The target is an acyl carrier protein from Clostridia.

Target sequence: MVLEKVKAILSEQFDVEEDSITPDTNLSEDLEADSLDVVDLLMSIEDEFEIEVPDEEIENIKTVDQLVKYIEANMK

Starting antibody Fv, numbered sequentially along each chain: VH: QVQLVQSGAEVKKPGSSVKVSCKASGYILSRRSMHWVRQAPGQGLEWIGYIRPRIDETEYNQKFKDKATITADESTNTAYMELSSLRSEDTAVYYCARLDLSSAYWGQGTLVTVSS VL: DIQMTQSPSTLSASVGDRVTITCSASSSIIYVHWYQQKPGKAPKLLIYTTSNLKSGVPARFSGSGSGTEFTLTISSLQPDDFATYYCHQDVYLPYTFGQGTKVEVK

Predicted complex (target, then binder):
């Protein structure tokens, strides 16, 4: 369920097909994110899952799988 | 392929204004931010500001907020920067740029020369 | 504003030299980018997010650092590497560049 919701958020924000998004998808390299996109994405993630993502964790979250794992570890 | 093509060089008198265009191809301009950067002769790079057309958001370096106005035209896939009240110290090359985290795409630069 | 200060401002070097350029941020940032610029040309991205080499950039370029101190290294300088180098941060507004480091022929 977390992966499916993350793919939906990414699909909407980056205007890409959900089916093209995999756990290995790189947020900056494959989705062509800029620093402003990261802010928007984290706000959407924090709202959807009711979690917080500290700035220092951003460097550790590079792929969809890493994002999903972070969410799963921090949600109730 | 992503390409940014800017309008040609301009020679302007003090007190006038100039509008530099930046036509994007290979992507939808309104779905990405567009940045403007200046470089005075022999000097470094200075960030002027950006526009995010999709959400109608602009941000400016405080140094340029009364000098530059950044806009975009979605129908022509073109960004613009207007410089007002030109002075000789505004003489510079002005770049438009798409600055992703892992990639960067720059226009060829537009020389604006302000002289009496 | 985050001031990005590069050292040195000018560096004289010979082909084959190891070149190190530093970038100090006035407060902590999570990463920097490095650009190369040659006269009359737009800047070219070399290293993104501190240590990631842009595709097509020679492996002799590398980046490292964290917090307030970041480094660009050219392991063995080549003739094509004489240029001006800029660090750049896009973490906090206003976005800022270092003042540049000109690498010139000794």
């Amino acid at each position: 369920m977390v992966l499916e919701k993350v793919k939906a958020i990414l699909s909407e924000q980056f205007d890409v097909e959900e089916d093209s998004i995999t756990p290995d998808t790189n947020l900056s390299e494959d989705l062509e994110a800029d620093s402003l996109d990261v802010v928007d994405l984290l706000m959407s993630i924090e709202d959807e899952f009711e979690i917080e993502v500290p700035d220092e964790e951003i460097e550790n979250i590079k792929t969809v799988d890493q994002l999903v794992k972070y969410i799963e570890a921090n949600m109730k | 392929q992503v390409q940014l093509v800017q309008s040609g060089a301009e020679v302007k008198k003090p007190g006038s204004s100039v509008k530099v265009s930046c036509k994007a191809s290979g992507y939808i301009l309104s779905r990405r931010s567009m940045h403007w950067v200046r470089q005075a002769p022999g000097q470094g790079l200075e960030w002027i500001g950006y526009i995010r057309p999709r959400i109608d958001e602009t941000e400016y370096n405080q140094k340029f907020k009364d000098k530059a106005t950044i806009t975009a035209d979605e129908s022509t896939n073109t960004a613009y920067m207007e410089l007002s009240s030109l002075r000789s110290e505004d003489t510079a090359v002005y770049y438009c740029a798409r600055l992703d985290l892992s990639s960067a795409y720059w226009g060829q630069g537009t020389l604006v020369t302000v002289s009496s | 504003d985050i001031q990005m200060t590069q050292s040195p401002s000018t560096l004289s070097a010979s082909v084959g030299d190891r070149v190190t350029i530093t970038c100090s941020a006035s407060s902590s940032i999570i990463y920097v980018h490095w650009y190369q610029q040659k006269p009359g040309k737009a800047p070219k991205l070399l290293i993104y997010t501190t240590s990631n080499l842009k595709s097509g950039v020679p492996a002799r370029f590398s980046g490292s650092g964290s917090g307030t101190e970041f480094t660009l290294t050219i392991s063995s300088l080549q003739p094509d590497d004489f240029a001006t180098y800029y660090c750049h941060q896009d973490v906090y507004l206003p976005y800022t560049f270092g003042q540049g480091t000109k690498v010139e022929v000794k």

The structures and binding effects described here may be plausible, but all are computed and none is measured.

The first step is VH L101F/VL Y31F. VH Leu101, in CDR-H3, rests against target Ser28, Asp34 and Ser35 and makes a backbone hydrogen bond with Ala33, while VL Tyr31, in CDR-L1, grazes Ser35 and Glu59. The variant is predicted to bind far more weakly than the start, and no reliable complex emerges. A rigid ring may fit poorly where leucine sits, though the lost tyrosine hydroxyl could also matter.

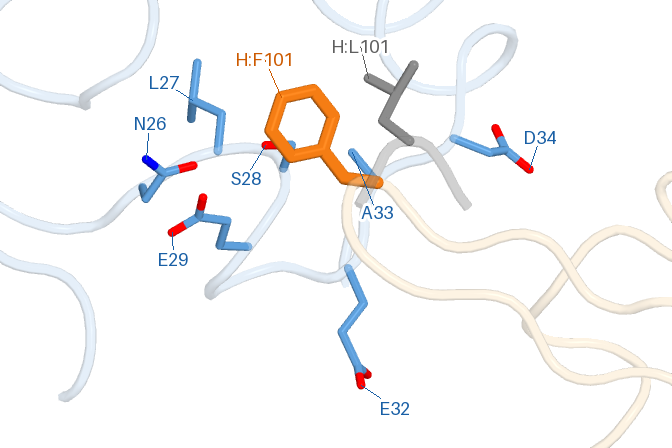
VH L101F laid onto the earlier pose near target Ser28, Ala33 and Asp34, with the old side chain gray, the new one orange and target residues blue. Here and below, any dashes link polar atoms that lie close in one sampled model; the text counts only contacts that most of the models share.

Next comes VH L99P/VL Y48T. VH Leu99 of CDR-H3 brushes target Asp34, and the framework residue VL Tyr48 hydrogen-bonds to Glu29. The pair is predicted to impair binding severely, leaving the docking uncertain. Threonine is probably too short to reach Glu29, and proline may distort the loop.

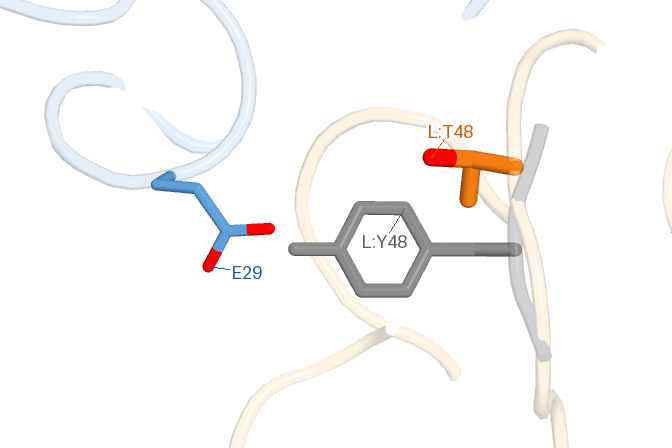
VL Y48T with target Glu29.

VH L99N/Y105R changes two CDR-H3 residues on the fringe of the interface: Leu99 near target Asp34 and Tyr105 near Glu32. It comes out far behind in the prediction, without a dependable binding mode. Such faint contacts do not explain the loss; these side chains may instead support the loop's shape.

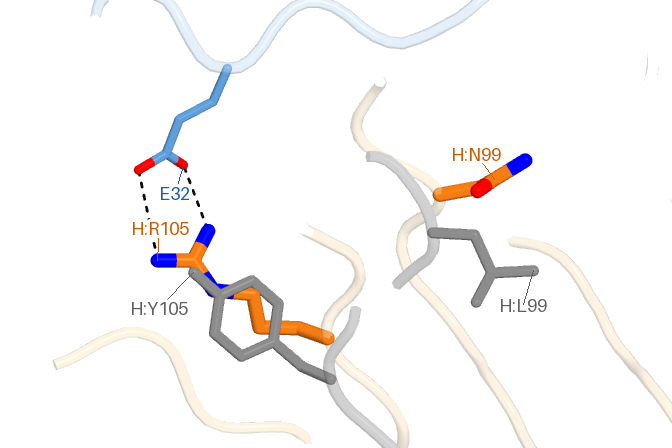
VH L99N/Y105R with target Glu32.

In VH L99I/VL Y92T, the same leucine beside target Asp34 is replaced along with VL Tyr92, which skims Asp55 from CDR-L3. This design is predicted to bind more weakly. Ile99 keeps the faint contact, Thr92 makes no lasting one, and VL Tyr95 loses its hydrogen bond to target Ser35. Either replacement may have unsettled that neighboring contact.

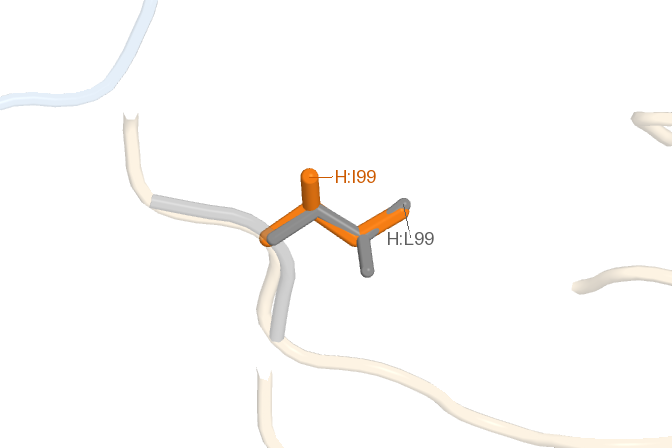
VH L99I, with no target residue close enough to be drawn.

VH L99R/D100F pairs another replacement of Leu99 with one of Asp100, whose negative charge lies close to that of target Asp34. The prediction puts it far behind and yields no trustworthy complex. Removing a repulsion ought to help, but two bulky side chains may disrupt the loop just before VH Leu101.

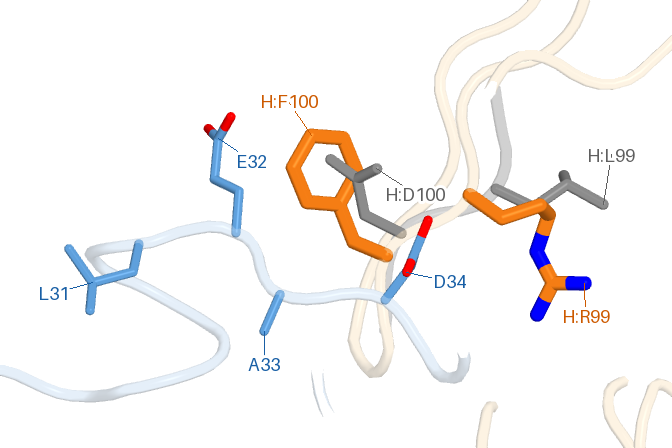
VH L99R/D100F with target Leu31, Glu32, Ala33 and Asp34.

The following step is VH S33D/VL Y31F. VH Ser33, in CDR-H1, hydrogen-bonds to target Asp34, and VL Tyr31 lightly meets Ser35 and Glu59. Binding is predicted to be much weaker, and the placement on the target is unclear. Aspartate would trade a hydrogen-bond donor for a charge that repels Asp34, although VL Y31F also appeared in an earlier loss and may contribute.

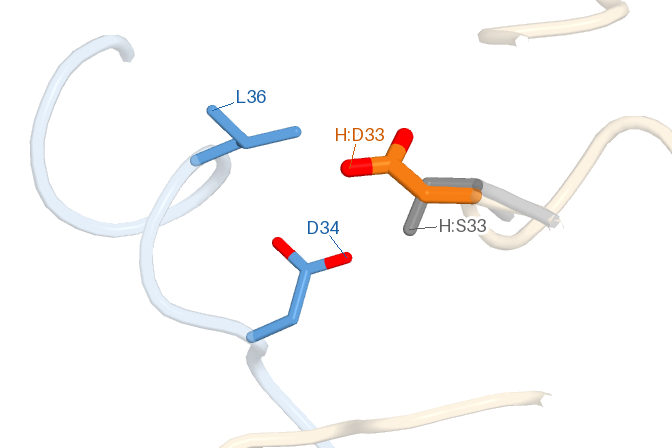
VH S33D laid onto the earlier pose beside target Asp34 and Leu36.

VH S33H/R52W replaces the serine bonded to target Asp34 and also Arg52 of CDR-H2, which lies against Leu36 and forms salt bridges with Asp37 and Asp40. The combination is predicted to impair binding greatly, with no convincing complex. Tryptophan cannot supply those salt bridges, and histidine may crowd the serine's site.

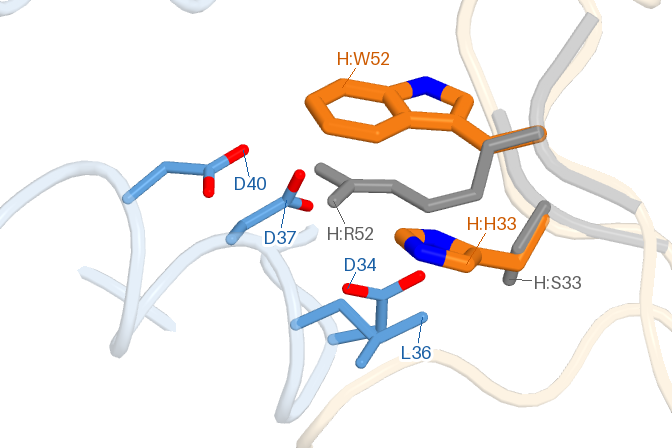
VH S33H/R52W laid onto the earlier pose near target Asp34, Leu36, Asp37 and Asp40.

VL I30S/Y31R alters two neighbors in CDR-L1. Ile30 leans on target Ile58, while Tyr31 only grazes Ser35 and Glu59. The variant is predicted to bind more tightly, and it becomes the running best. Ser30 hydrogen-bonds to Glu59, Arg31 forms a salt bridge with it, and both press against it; VL Asp90 also settles against target Ser35. Giving this carboxylate two complementary partners probably outweighs the lost hydrophobic contact, though the credit cannot be divided between them.

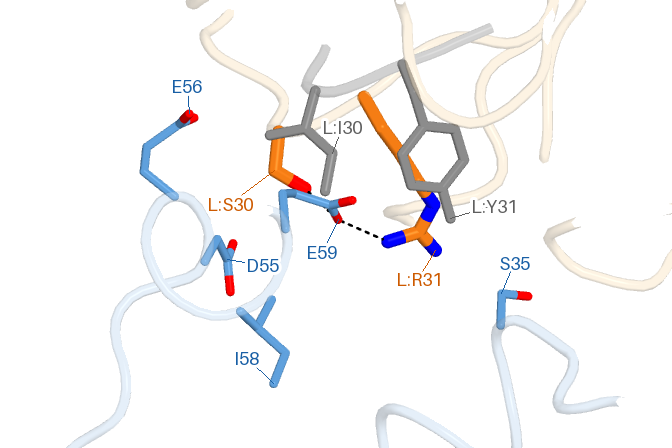
VL I30S/Y31R with target Ser35, Asp55, Ile58 and Glu59.

On that new background comes VH S33D/L101H. Ser33 bonds to target Asp34, and Leu101 now nestles among Ser28, Ala33, Asp34, Ser35 and Val38, keeping its backbone bond to Ala33. The design falls far behind the running best in the prediction and has no reliable docking. Charge repulsion at position 33 and a polar ring in the leucine's niche are both plausible causes.

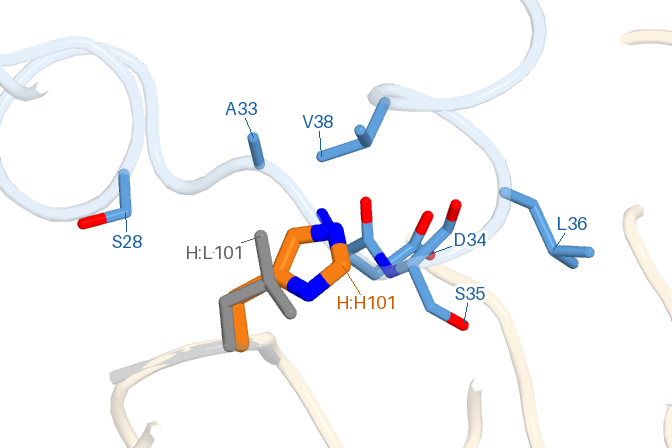
VH L101H laid onto the earlier pose among target Ser28, Ala33, Asp34, Ser35 and Val38.

VH L101G/VL Y92M removes the leucine side chain from that niche and replaces the tyrosine skimming target Asp55. Much weaker binding is predicted, and the complex is left in doubt. Glycine would empty the space beside target Val38 and might loosen the backbone that bonds to Ala33; the methionine's share is unknown.

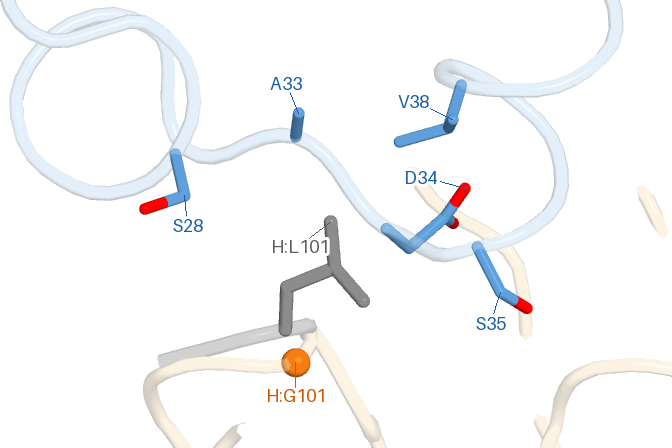
VH L101G laid onto the earlier pose with target Ser28, Ala33, Asp34, Ser35 and Val38.

With VH D100E/VL V91P, the acid near target Asp34 grows longer, and a CDR-L3 valine that brushes Asp55 becomes proline. These replacements are predicted to impair binding sharply. The antibody shifts on the target: Glu100 lies against the like-charged Glu32, Pro91 grazes Ser35, and VL Tyr95 loses its bond to Ser35. The repulsion seems merely to move, while proline may reshape CDR-L3.

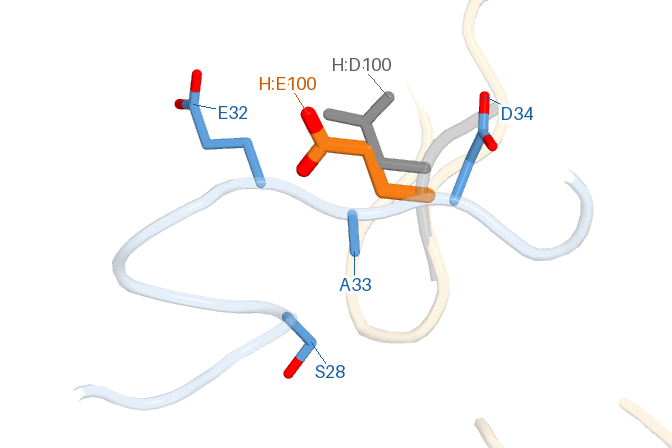
VH D100E with target Ser28, Glu32, Ala33 and Asp34.

VH L101W/VL D90F changes two residues that meet target Ser35. Leu101 fills its niche there, and VL Asp90 of CDR-L3 rests on the serine and hydrogen-bonds to it through the backbone. The variant is predicted to bind far more weakly, with no credible arrangement of the partners. Two large aromatic groups probably overcrowd this closely fitted area.

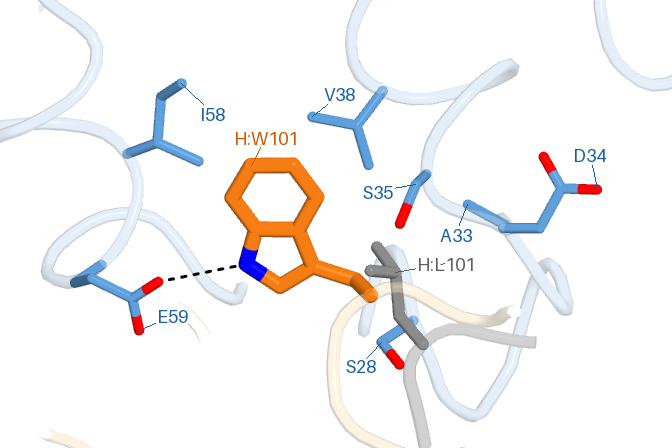
VH L101W with target Ser28, Ala33, Asp34, Ser35, Val38, Ile58 and Glu59.

VH R52I/R98N replaces two arginines: Arg52, which covers target Leu36 and pairs with Asp37 and Asp40, and Arg98 of CDR-H3, which pairs with Glu32. It comes out far behind in the prediction, its binding mode unresolved. Neither new side chain is charged, so the likely cost is the loss of salt bridges to two acidic patches at once.

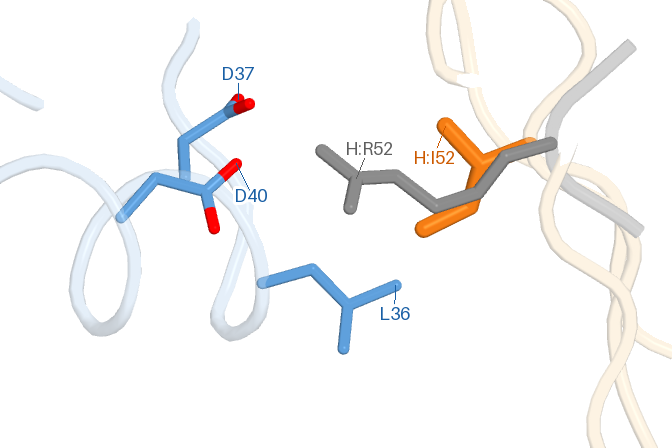
VH R52I laid onto the earlier pose near target Leu36, Asp37 and Asp40.

In VH R32K/I55L, Arg32 of CDR-H1 starts with a salt bridge to target Glu32, and Ile55 of CDR-H2 has no lasting target contact. The pair is predicted to improve binding and joins VL I30S/Y31R in the running best. Lys32 keeps the salt bridge and adds a hydrogen bond to the backbone of Glu32, while Leu55 just reaches Asp40. The extra bond is a plausible reason, although neither replacement is tested alone.

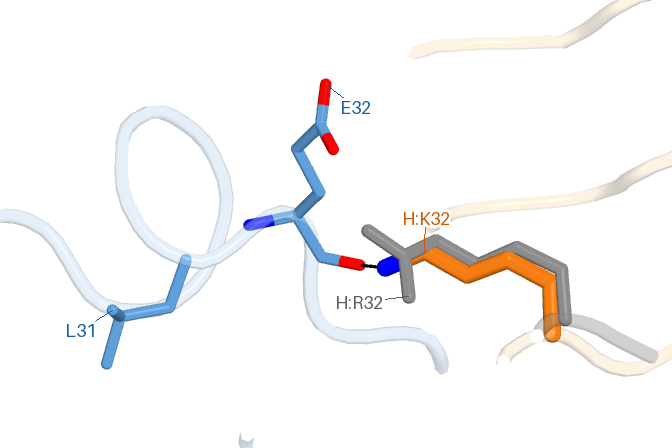
VH R32K with target Leu31 and Glu32.

VL S30R/Y95W follows. Ser30 touches and hydrogen-bonds to target Glu59, and Tyr95 of CDR-L3 hydrogen-bonds to Ser35. The variant comes out about level in the prediction, so the running best stays. Arg30 forms salt bridges with Asp55 and Glu59 and lies against Ile58 and Glu59, but Trp95 only grazes Ser35. A gain at one position may offset a loss at the other.

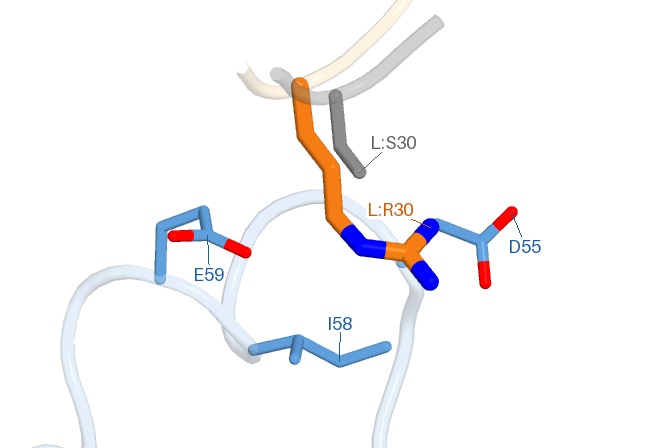
VL S30R with target Asp55, Ile58 and Glu59.

VH S33K/VL R31H exchanges the serine bonded to target Asp34 and the arginine that rests on and pairs with Glu59. It is predicted to bind much more weakly, and no firm docking is found. Lysine offers Asp34 the opposite charge but may be too long for this site, while the shorter, mostly neutral histidine is unlikely to preserve the salt bridge to Glu59.

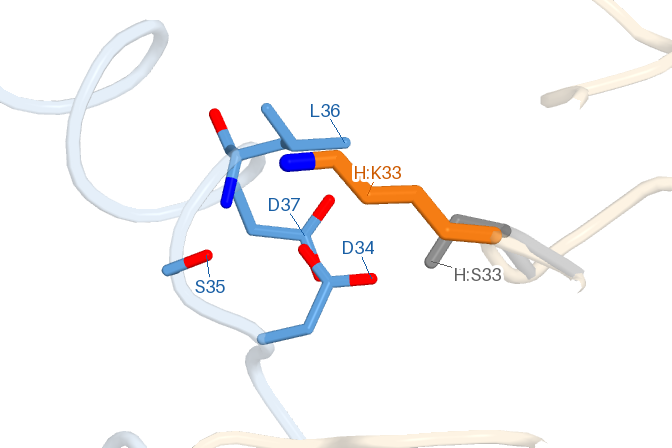
VH S33K laid onto the earlier pose near target Asp34, Ser35, Leu36 and Asp37.

VH R52K/VL Y95G replaces the arginine spanning target Leu36, Asp37 and Asp40, along with the tyrosine bonded to Ser35. A large impairment of binding is predicted. Lys52 retains only the salt bridge to Asp37, and Gly95 makes no steady contact. Elsewhere, VH Arg31 gains packing against target Asp15, but VH Lys32 loses its salt bridge to Glu32. Arginine's broad guanidinium group probably serves two carboxylates better than lysine can, though the missing tyrosine may matter as well.

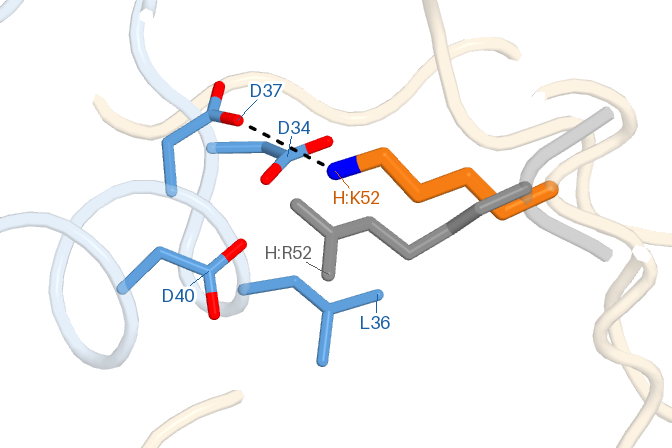
VH R52K with target Asp34, Leu36, Asp37 and Asp40.

The best design overall carries VH R32K/I55L and VL I30S/Y31R. It is predicted to bind far more tightly than the start, and its interface is modelled with confidence.

Its sequence is: VH: QVQLVQSGAEVKKPGSSVKVSCKASGYILSRKSMHWVRQAPGQGLEWIGYIRPRLDETEYNQKFKDKATITADESTNTAYMELSSLRSEDTAVYYCARLDLSSAYWGQGTLVTVSS VL: DIQMTQSPSTLSASVGDRVTITCSASSSISRVHWYQQKPGKAPKLLIYTTSNLKSGVPARFSGSGSGTEFTLTISSLQPDDFATYYCHQDVYLPYTFGQGTKVEVK

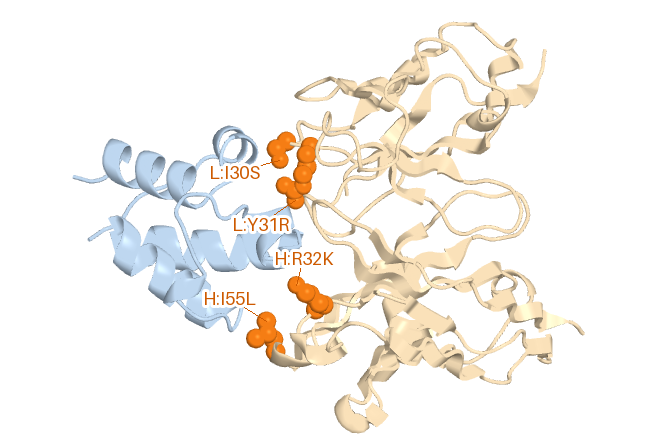
The final complex, with the target pale blue, the antibody pale orange and side chains that differ from the start as orange spheres.

Against this acidic target, the predictions favor positive charges placed where they can reach particular carboxylates. VH Arg31 pairs with target Asp15, VH Lys32 and Arg98 with Glu32, VH Arg52 with Asp37 and Asp40, and VL Arg31 with Glu59. Shape appears to count as well as charge: lysine suits VH position 32, whereas arginine looks preferable at 52. VL position 30 accommodates serine, and probably arginine, facing Glu59.

Among these charges, the favored design keeps a close fit and a set of hydrogen bonds. VH Leu101 provides a medium-sized aliphatic side chain against target Ser28 and Ala33 through Ser35, and VH Tyr50 an aromatic surface against Leu36. Small hydroxyl side chains, VH Ser33 and Ser102, bond to Asp34 and the Ser28 backbone. VL Tyr48, Tyr92 and Tyr95 reach Glu29, Asp55 and Ser35, respectively, with VL Asp90 also holding Ser35.

The predictions argue against rings or glycine at VH 101, larger or charged residues at VH 33, and stripping away the salt bridges or tyrosine hydrogen bonds. They also discourage disturbing VH Leu99 and Asp100, despite the faint contact of one and the awkward charge of the other. Because every step combines two replacements, these are tendencies rather than verdicts on single residues.